Interviewer: The target is a YbhB/YbcL family Raf kinase inhibitor-like protein from Halobacteria: MQARRTVLRGLCVAGVTLLAGCLEGDSDDFTVTSTFDDGATIPEEYTDDGENVSPPLSVEGLPDETATLAVIVDDPDAPGGTFVHWLLWNAPADRTSLPADIPDGGQVDELDGARQGTNDLGETGYGGPAPPPDDDPHTYRFTVYAVDRTLSLDAGAERDRLEAALDGSTLGSARLTGEYGR

The starting design is a 65-residue minibinder: MTLEELFEKKKDEYLKAKQKYENFRRKYKKSKNEEDQEKLREMREEEVEKFAIARYLLDLLRESQ

Predicted structure:
Amino acid sequence: MQARRTVLRGLCVAGVTLLAGCLEGDSDDFTVTSTFDDGATIPEEYTDDGENVSPPLSVEGLPDETATLAVIVDDPDAPGGTFVHWLLWNAPADRTSLPADIPDGGQVDELDGARQGTNDLGETGYGGPAPPPDDDPHTYRFTVYAVDRTLSLDAGAERDRLEAALDGSTLGSARLTGEYGR
Amino acid sequence: MTLEELFEKKKDEYLKAKQKYENFRRKYKKSKNEEDQEKLREMREEEVEKFAIARYLLDLLRESQ
Repeated sequence: MQARRTVLRGLCVAGVTLLAGCLEGDSDDFTVTSTFDDGATIPEEYTDDGENVSPPLSVEGLPDETATLAVIVDDPDAPGGTFVHWLLWNAPADRTSLPADIPDGGQVDELDGARQGTNDLGETGYGGPAPPPDDDPHTYRFTVYAVDRTLSLDAGAERDRLEAALDGSTLGSARLTGEYGR
Repeated sequence: MTLEELFEKKKDEYLKAKQKYENFRRKYKKSKNEEDQEKLREMREEEVEKFAIARYLLDLLRESQ
């Protein structure tokens, strides 16, 4: 009688845990932070209204197997569909932070082997928020991927090529969002 | 010229202006020289203006597709 009640409680807990585990596996493996809180206003210096430099990104709790980091920054609120602001990959995972103001260019000398892709306005590097002044604030997504290898993707690649290279090599991802409006 | 050709032209103008601004900023961002800071601001203003034109054309292209 006790064993049957214990088994029923175990099954309920196990069932709920399995569902929660499946939903949380990729997005909750680690955290990404910057100089602004998740959902907060992006500081002007990281936007087209300021110096237009990349923000610093810090990560905590990376999976042990992580070899490199990749970053995609995009704006799903842009006219005509999601706008890509930044593509970066092969940043060494032994650095738990990416510095602010990463220079434009396909090769990132400061990050030993890191590469940058071509964003939706043709920049090889970071382009900051520049939403239309008549729009409500846009939400910008800073998504960091924990990658189990160094990607062989050539510098200057666009989003679809990076996403294809991430498929099957991503251990997990984490997202920071910021808002910006004019 | 087509809208696509105009966009490519304006995108190239923007990218050149951004490169000039970025190169100058990295060399002179800590300069206390007033003339350097004025030139930095002027290059930034030119880059921002060219961005707005290129971005507007890109948005038109995306909405027409």

How does it sit?

Designer: Two helices lie against a surface made mostly of loops. The first offers Lys18 and Arg25 to the target's acidic Asp101, Asp104 and Glu123. The second rests Phe51 and Leu58 on target Leu121, while its Arg44 and Arg62 pair with target Asp48 and Asp120. All structures and outcomes here are computed, with nothing measured.

Interviewer: The first step takes arginine 26 to tryptophan and arginine 62 to glutamine. Stronger or weaker binding?

Designer: Much weaker, by prediction. Binder Arg26 touches target Pro103, while Arg62 bonds to target Asp120 and the Thr82 backbone. The variant has no reliable placement. Glutamine cannot keep the salt bridge, though either replacement could be responsible.

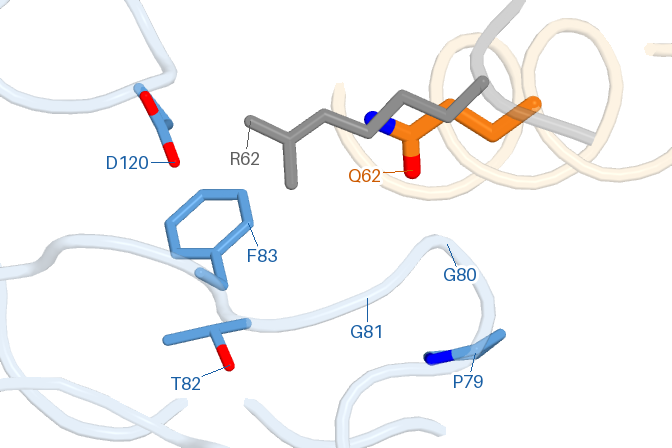
Arginine 62 to glutamine, old side chain gray and new orange, with target residues including Thr82 and Asp120 in blue. Each close-up shows one of several predicted models, with close polar atoms joined by dashes; the text counts only contacts that most of the models share.

Interviewer: How do lysine 18 to arginine, glutamate 22 to glutamine and arginine 26 to glutamine change affinity?

Designer: They sharply lower predicted affinity. In the baseline, our best design so far, Lys18 bridges target Asp104 and Glu123, Glu22 lies near target Asp101, and Arg26 meets target Pro103. No dependable pose emerges, so contacts cannot explain the drop.

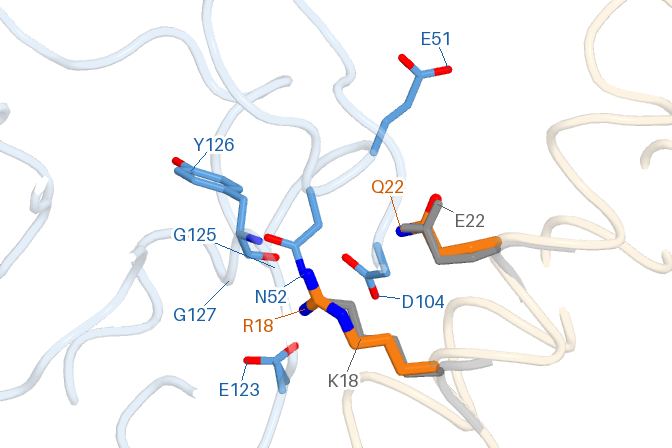
Lysine 18 to arginine and glutamate 22 to glutamine, overlaid on the baseline pose near target Asp104 and Glu123.

Interviewer: What do arginine 44 to asparagine, phenylalanine 51 to histidine and arginine 62 to tyrosine do to binding?

Designer: They greatly weaken modelled binding, leaving the placement uncertain. Both arginines' salt bridges, to target Asp48 and Asp120, become impossible, and the ring against target Leu121 turns more polar. Losing positive charge beside these acids plausibly hurts.

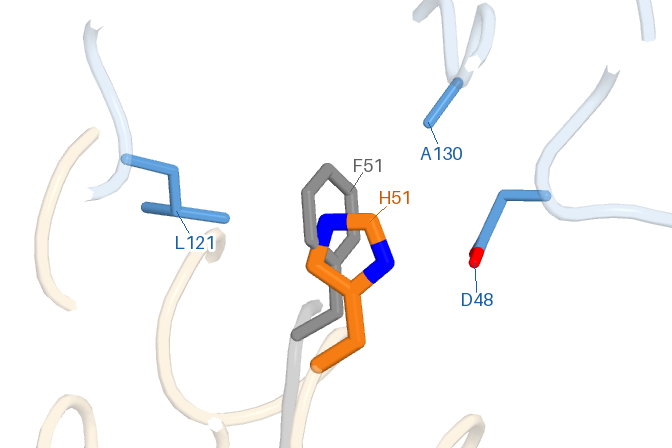
Phenylalanine 51 to histidine, with target Asp48, Leu121 and Ala130.

Interviewer: Is complex formation favored by tyrosine 14 to lysine, lysine 18 to tyrosine and arginine 25 to glutamate?

Designer: It is predicted to be strongly disfavored, with no clear pose. The binder gives up a ring against target Leu121 and salt bridges to Asp101, Asp104 and Glu123. Its Glu25 may also repel target Asp101.

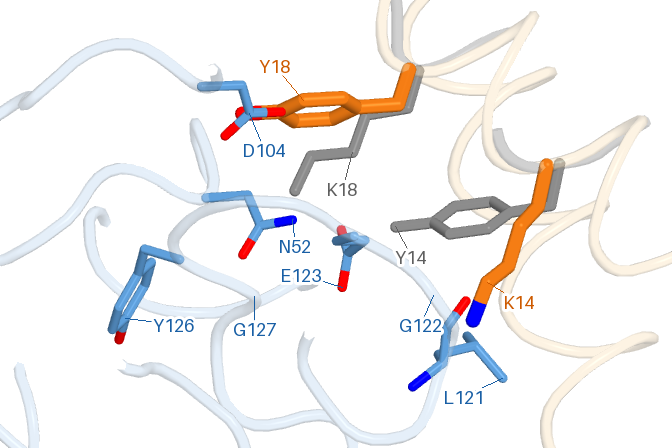
Lysine 18 to tyrosine and tyrosine 14 to lysine, overlaid on the baseline pose near target Asp104, Leu121 and Glu123.

Interviewer: Suppose lysine 18 to arginine comes with glutamate 63 to leucine. What happens?

Designer: Predicted binding falls steeply. Arginine keeps the charge facing target Asp104 and Glu123, and binder Glu63 only grazes target Pro79 and Gly80. Without a trustworthy pose, the cause stays unclear.

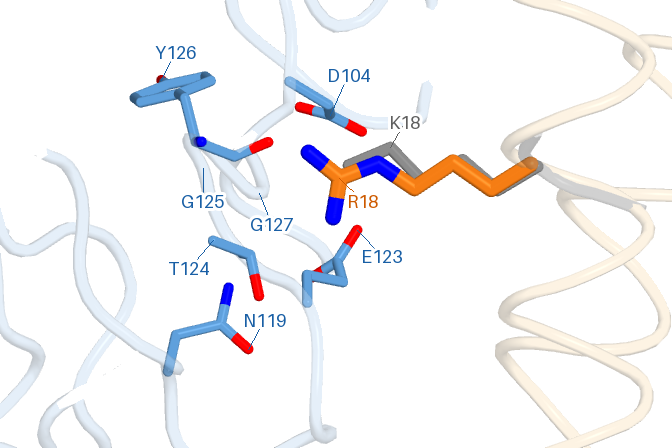
Lysine 18 to arginine, overlaid on the baseline pose near target Asp104, Glu123 and Tyr126.

Interviewer: What would you anticipate from lysine 18 to isoleucine and arginine 62 to proline?

Designer: A large decline in computed binding. The pose is unresolved, but neither newcomer can replace the salt bridges to target Asp104, Glu123 and Asp120. Proline may also distort the second helix.

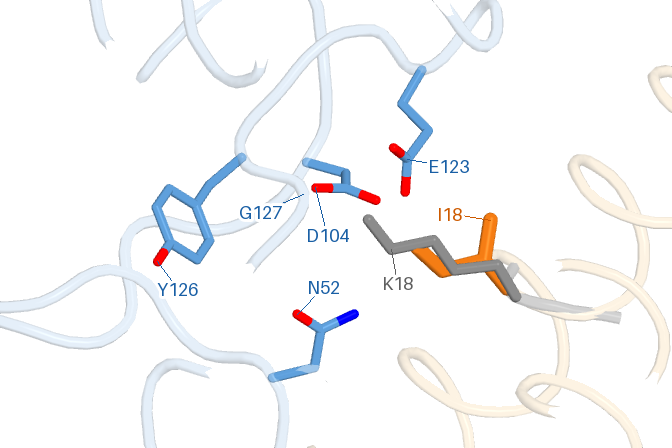
Lysine 18 to isoleucine, overlaid on the baseline pose near target Asp104 and Glu123.

Interviewer: Tyrosine 14 to histidine, phenylalanine 51 to arginine and aspartate 59 to tyrosine: stronger or weaker?

Designer: Stronger in the prediction, and this becomes the baseline. His14 keeps tyrosine's contacts with target Leu121 and Glu123. Arg51 still lies against target Leu121 and adds a salt bridge to Asp48. Where Asp59 meets only target Pro79, Tyr59 also reaches Phe83 and Pro132 and hydrogen-bonds to the Ala130 backbone. Aromatic rings suit proline-rich surfaces, though no replacement earns the credit alone.

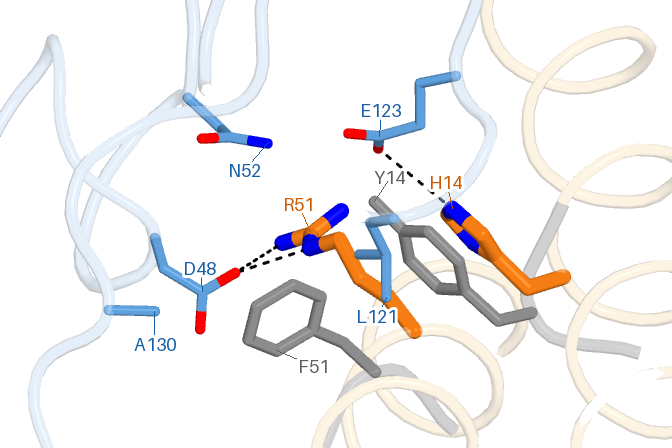
Phenylalanine 51 to arginine and tyrosine 14 to histidine, with target Asp48, Leu121 and Glu123.

Interviewer: How do lysine 18 to asparagine and arginine 62 to tyrosine change affinity?

Designer: They are expected to lower it greatly. Short, neutral Asn18 hardly reaches target Asp104 and Glu123, lysine's salt-bridge partners. Tyr62 leans on target Pro79 and Gly80 but lacks arginine's hydrogen bonds to the Gly81 and Thr82 backbone. Those polar losses probably outweigh the new packing.

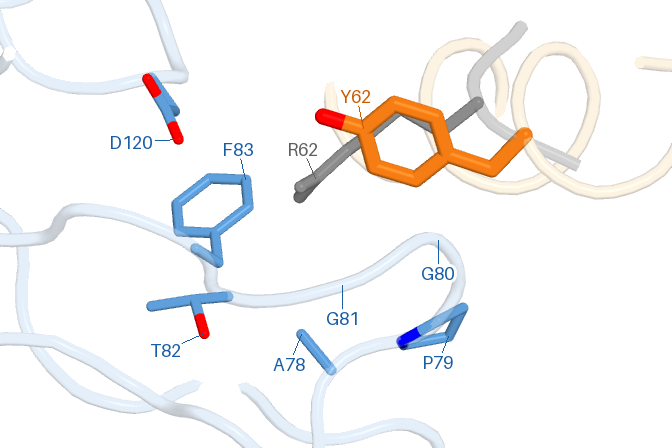
Arginine 62 to tyrosine, with target Pro79, Gly80, Gly81 and Thr82.

Interviewer: What do arginine 51 to glutamate and alanine 54 to isoleucine do?

Designer: They weaken predicted binding severely, and no convincing arrangement appears. Glu51 would put a negative charge where arginine pairs with target Asp48. Ala54 only brushes target Leu121, but bulkier isoleucine might crowd it.

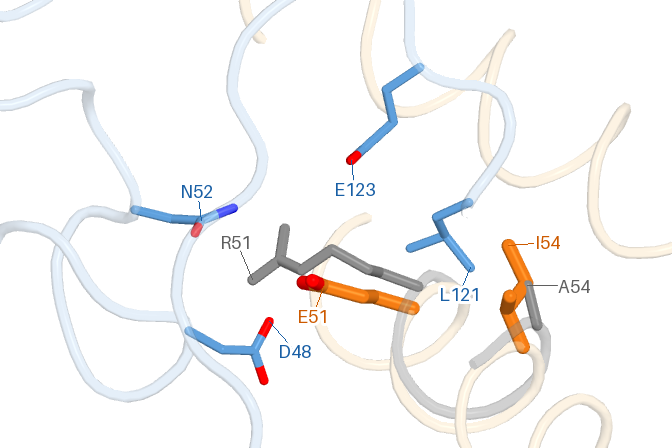
Arginine 51 to glutamate and alanine 54 to isoleucine, overlaid on the baseline pose near target Asp48 and Leu121.

Interviewer: Is the complex favored by leucine 58 to phenylalanine, arginine 62 to methionine and glutamate 63 to arginine?

Designer: Disfavored, as modelled. Phe58 keeps target Phe83 but trades Leu121 for Asp120. Met62 touches target Gly80 without arginine's backbone hydrogen bonds, and Arg63 largely loses glutamate's contact with target Pro79. A looser hold on that loop may explain it.

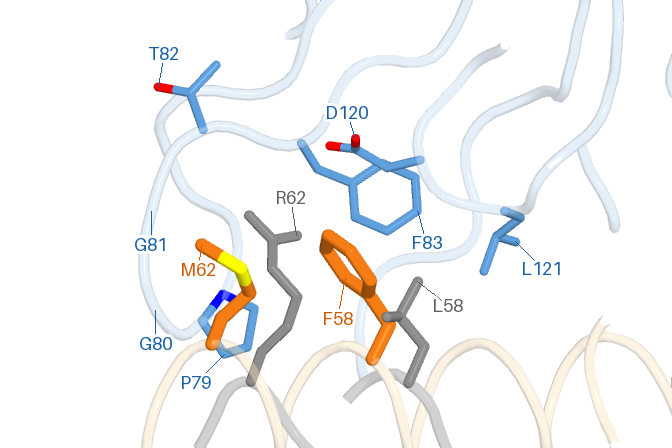
Arginine 62 to methionine and leucine 58 to phenylalanine, with target Gly80, Phe83 and Asp120.

Interviewer: Suppose a step takes lysine 18 to arginine, arginine 25 to tyrosine and arginine 51 to glutamine. What follows?

Designer: Binding is predicted to weaken drastically, with no settled pose. Position 18 stays positive, but neutral Tyr25 and Gln51 cannot keep the salt bridges to target Asp101 and Asp48, a likely cost.

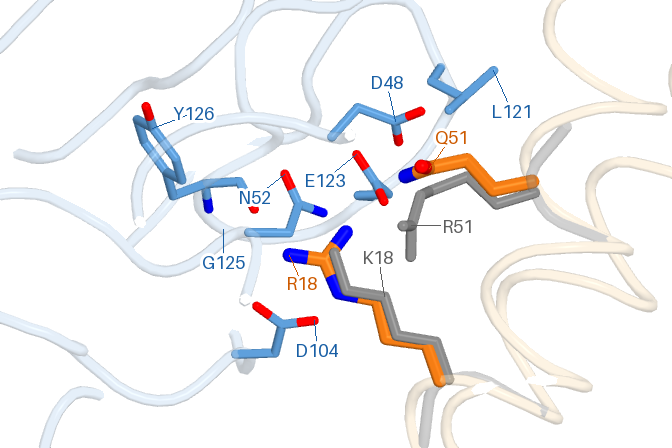
Lysine 18 to arginine and arginine 51 to glutamine, overlaid on the baseline pose near target Asp48, Asp104 and Glu123.

Interviewer: What do you anticipate from leucine 15 to phenylalanine, leucine 58 to threonine and arginine 62 to glutamate?

Designer: A large predicted decline. The baseline's Leu15 covers target Gly122 and Glu123, and its Leu58 covers target Phe83 and Leu121. The new contacts are uncertain, but that packing may suffer, and Glu62 could repel target Asp120.

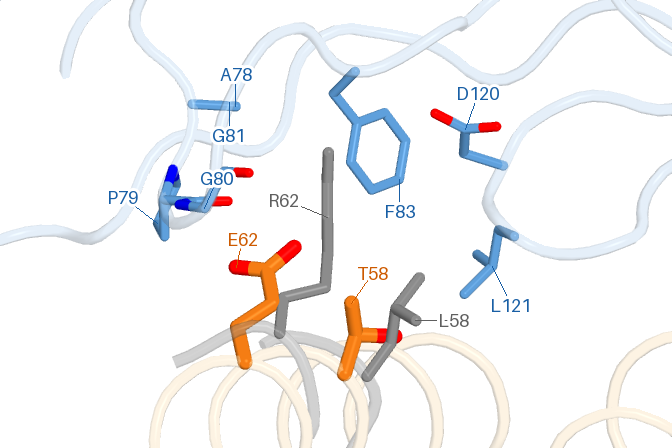
Arginine 62 to glutamate and leucine 58 to threonine, overlaid on the baseline pose near target Phe83, Asp120 and Leu121.

Interviewer: Leucine 15 to glutamine, arginine 44 to lysine and alanine 54 to glycine: stronger or weaker?

Designer: Far weaker, by prediction. Gln15 keeps target Glu123 but loses Gly122. Lys44 moves a backbone hydrogen bond from target Gly50 to Glu51, and Gly54 loses alanine's faint contact with target Leu121. Thinner packing and a more flexible helix could both contribute.

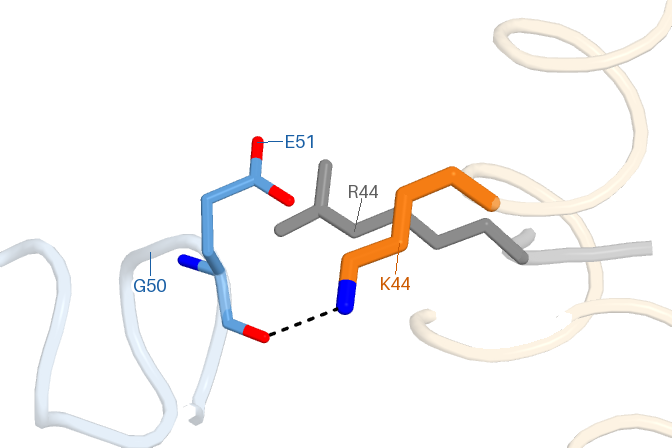
Arginine 44 to lysine, with target Gly50 and Glu51.

Interviewer: How do lysine 18 to arginine and glutamate 22 to glutamine change affinity?

Designer: They raise predicted affinity, and both join the baseline. Arg18 keeps lysine's salt bridges to target Asp104 and Glu123 and its hydrogen bond to the Tyr126 backbone. Gln22 rests against target Asp104 and removes a negative charge near Asp101, plausibly easing repulsion. Binder Arg25 also gains a salt bridge to target Glu51.

The same pair appears in the second step, but on the starting design and with arginine 26 to glutamine. Either difference could explain the opposite outcome.

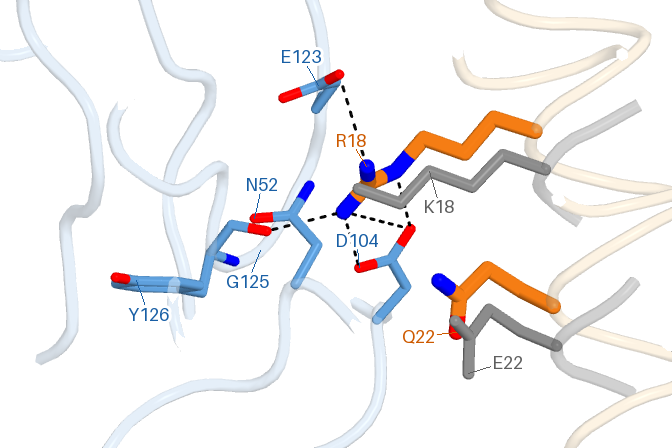
Lysine 18 to arginine and glutamate 22 to glutamine, with target Asp104, Glu123 and Tyr126.

Interviewer: What do lysine 11 to arginine, alanine 54 to glycine and arginine 62 to lysine do?

Designer: They weaken computed binding. Positions 11 and 54 meet target Leu121 much as before. Lys62 preserves the salt bridge to target Asp120 but loses the Gly80 contact and Thr82 backbone bond. Charge alone may be insufficient there, although glycine could also loosen the helix.

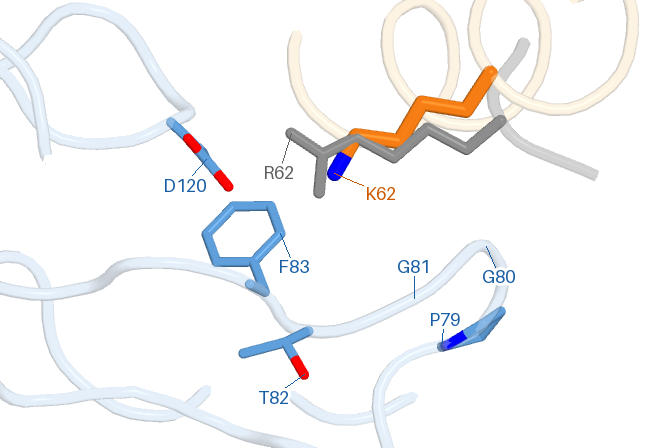
Arginine 62 to lysine, with target Gly80, Thr82 and Asp120.

Interviewer: Which design comes out best overall?

Designer: The one carrying His14, Arg18, Gln22, Arg51 and Tyr59: MTLEELFEKKKDEHLKARQKYQNFRRKYKKSKNEEDQEKLREMREEEVEKRAIARYLLYLLRESQ

Its predicted binding is far better than the starting design's, and its interface is modelled with confidence.

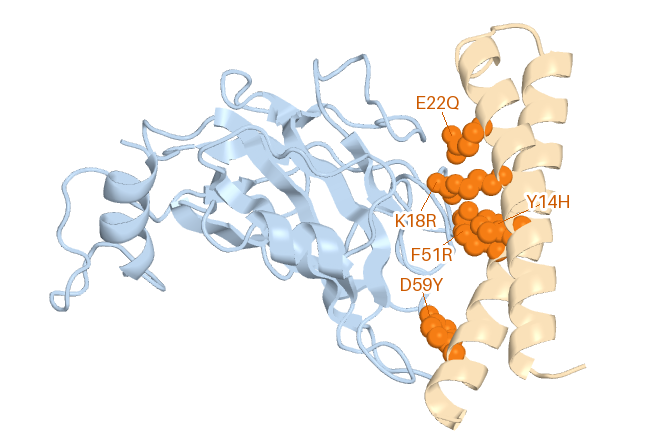
The whole final complex, target pale blue and binder pale orange, with side chains that differ from the start as orange spheres.

Interviewer: So what does this target want from a binder?

Designer: The predictions favor positive side chains facing its acidic loops: Arg18 for target Asp104 and Glu123, Arg25 and Lys29 for target Asp101, and Arg51 and Arg55 for target Asp48. Arg62 serves twice, pairing with target Asp120 and bonding to the Thr82 backbone.

They also favor packing from Leu15 on target Gly122, Leu58 on target Phe83, and an aromatic Tyr59 among target Pro79, Phe83 and Pro132. Polar His14 and neutral Gln22 fit beside the acids.

They argue against acidic residues at binder positions 25, 51 and 62, uncharged ones at 18, glycine at 54, and giving up Arg62. Every step combines replacements, so each single-position preference remains an inference.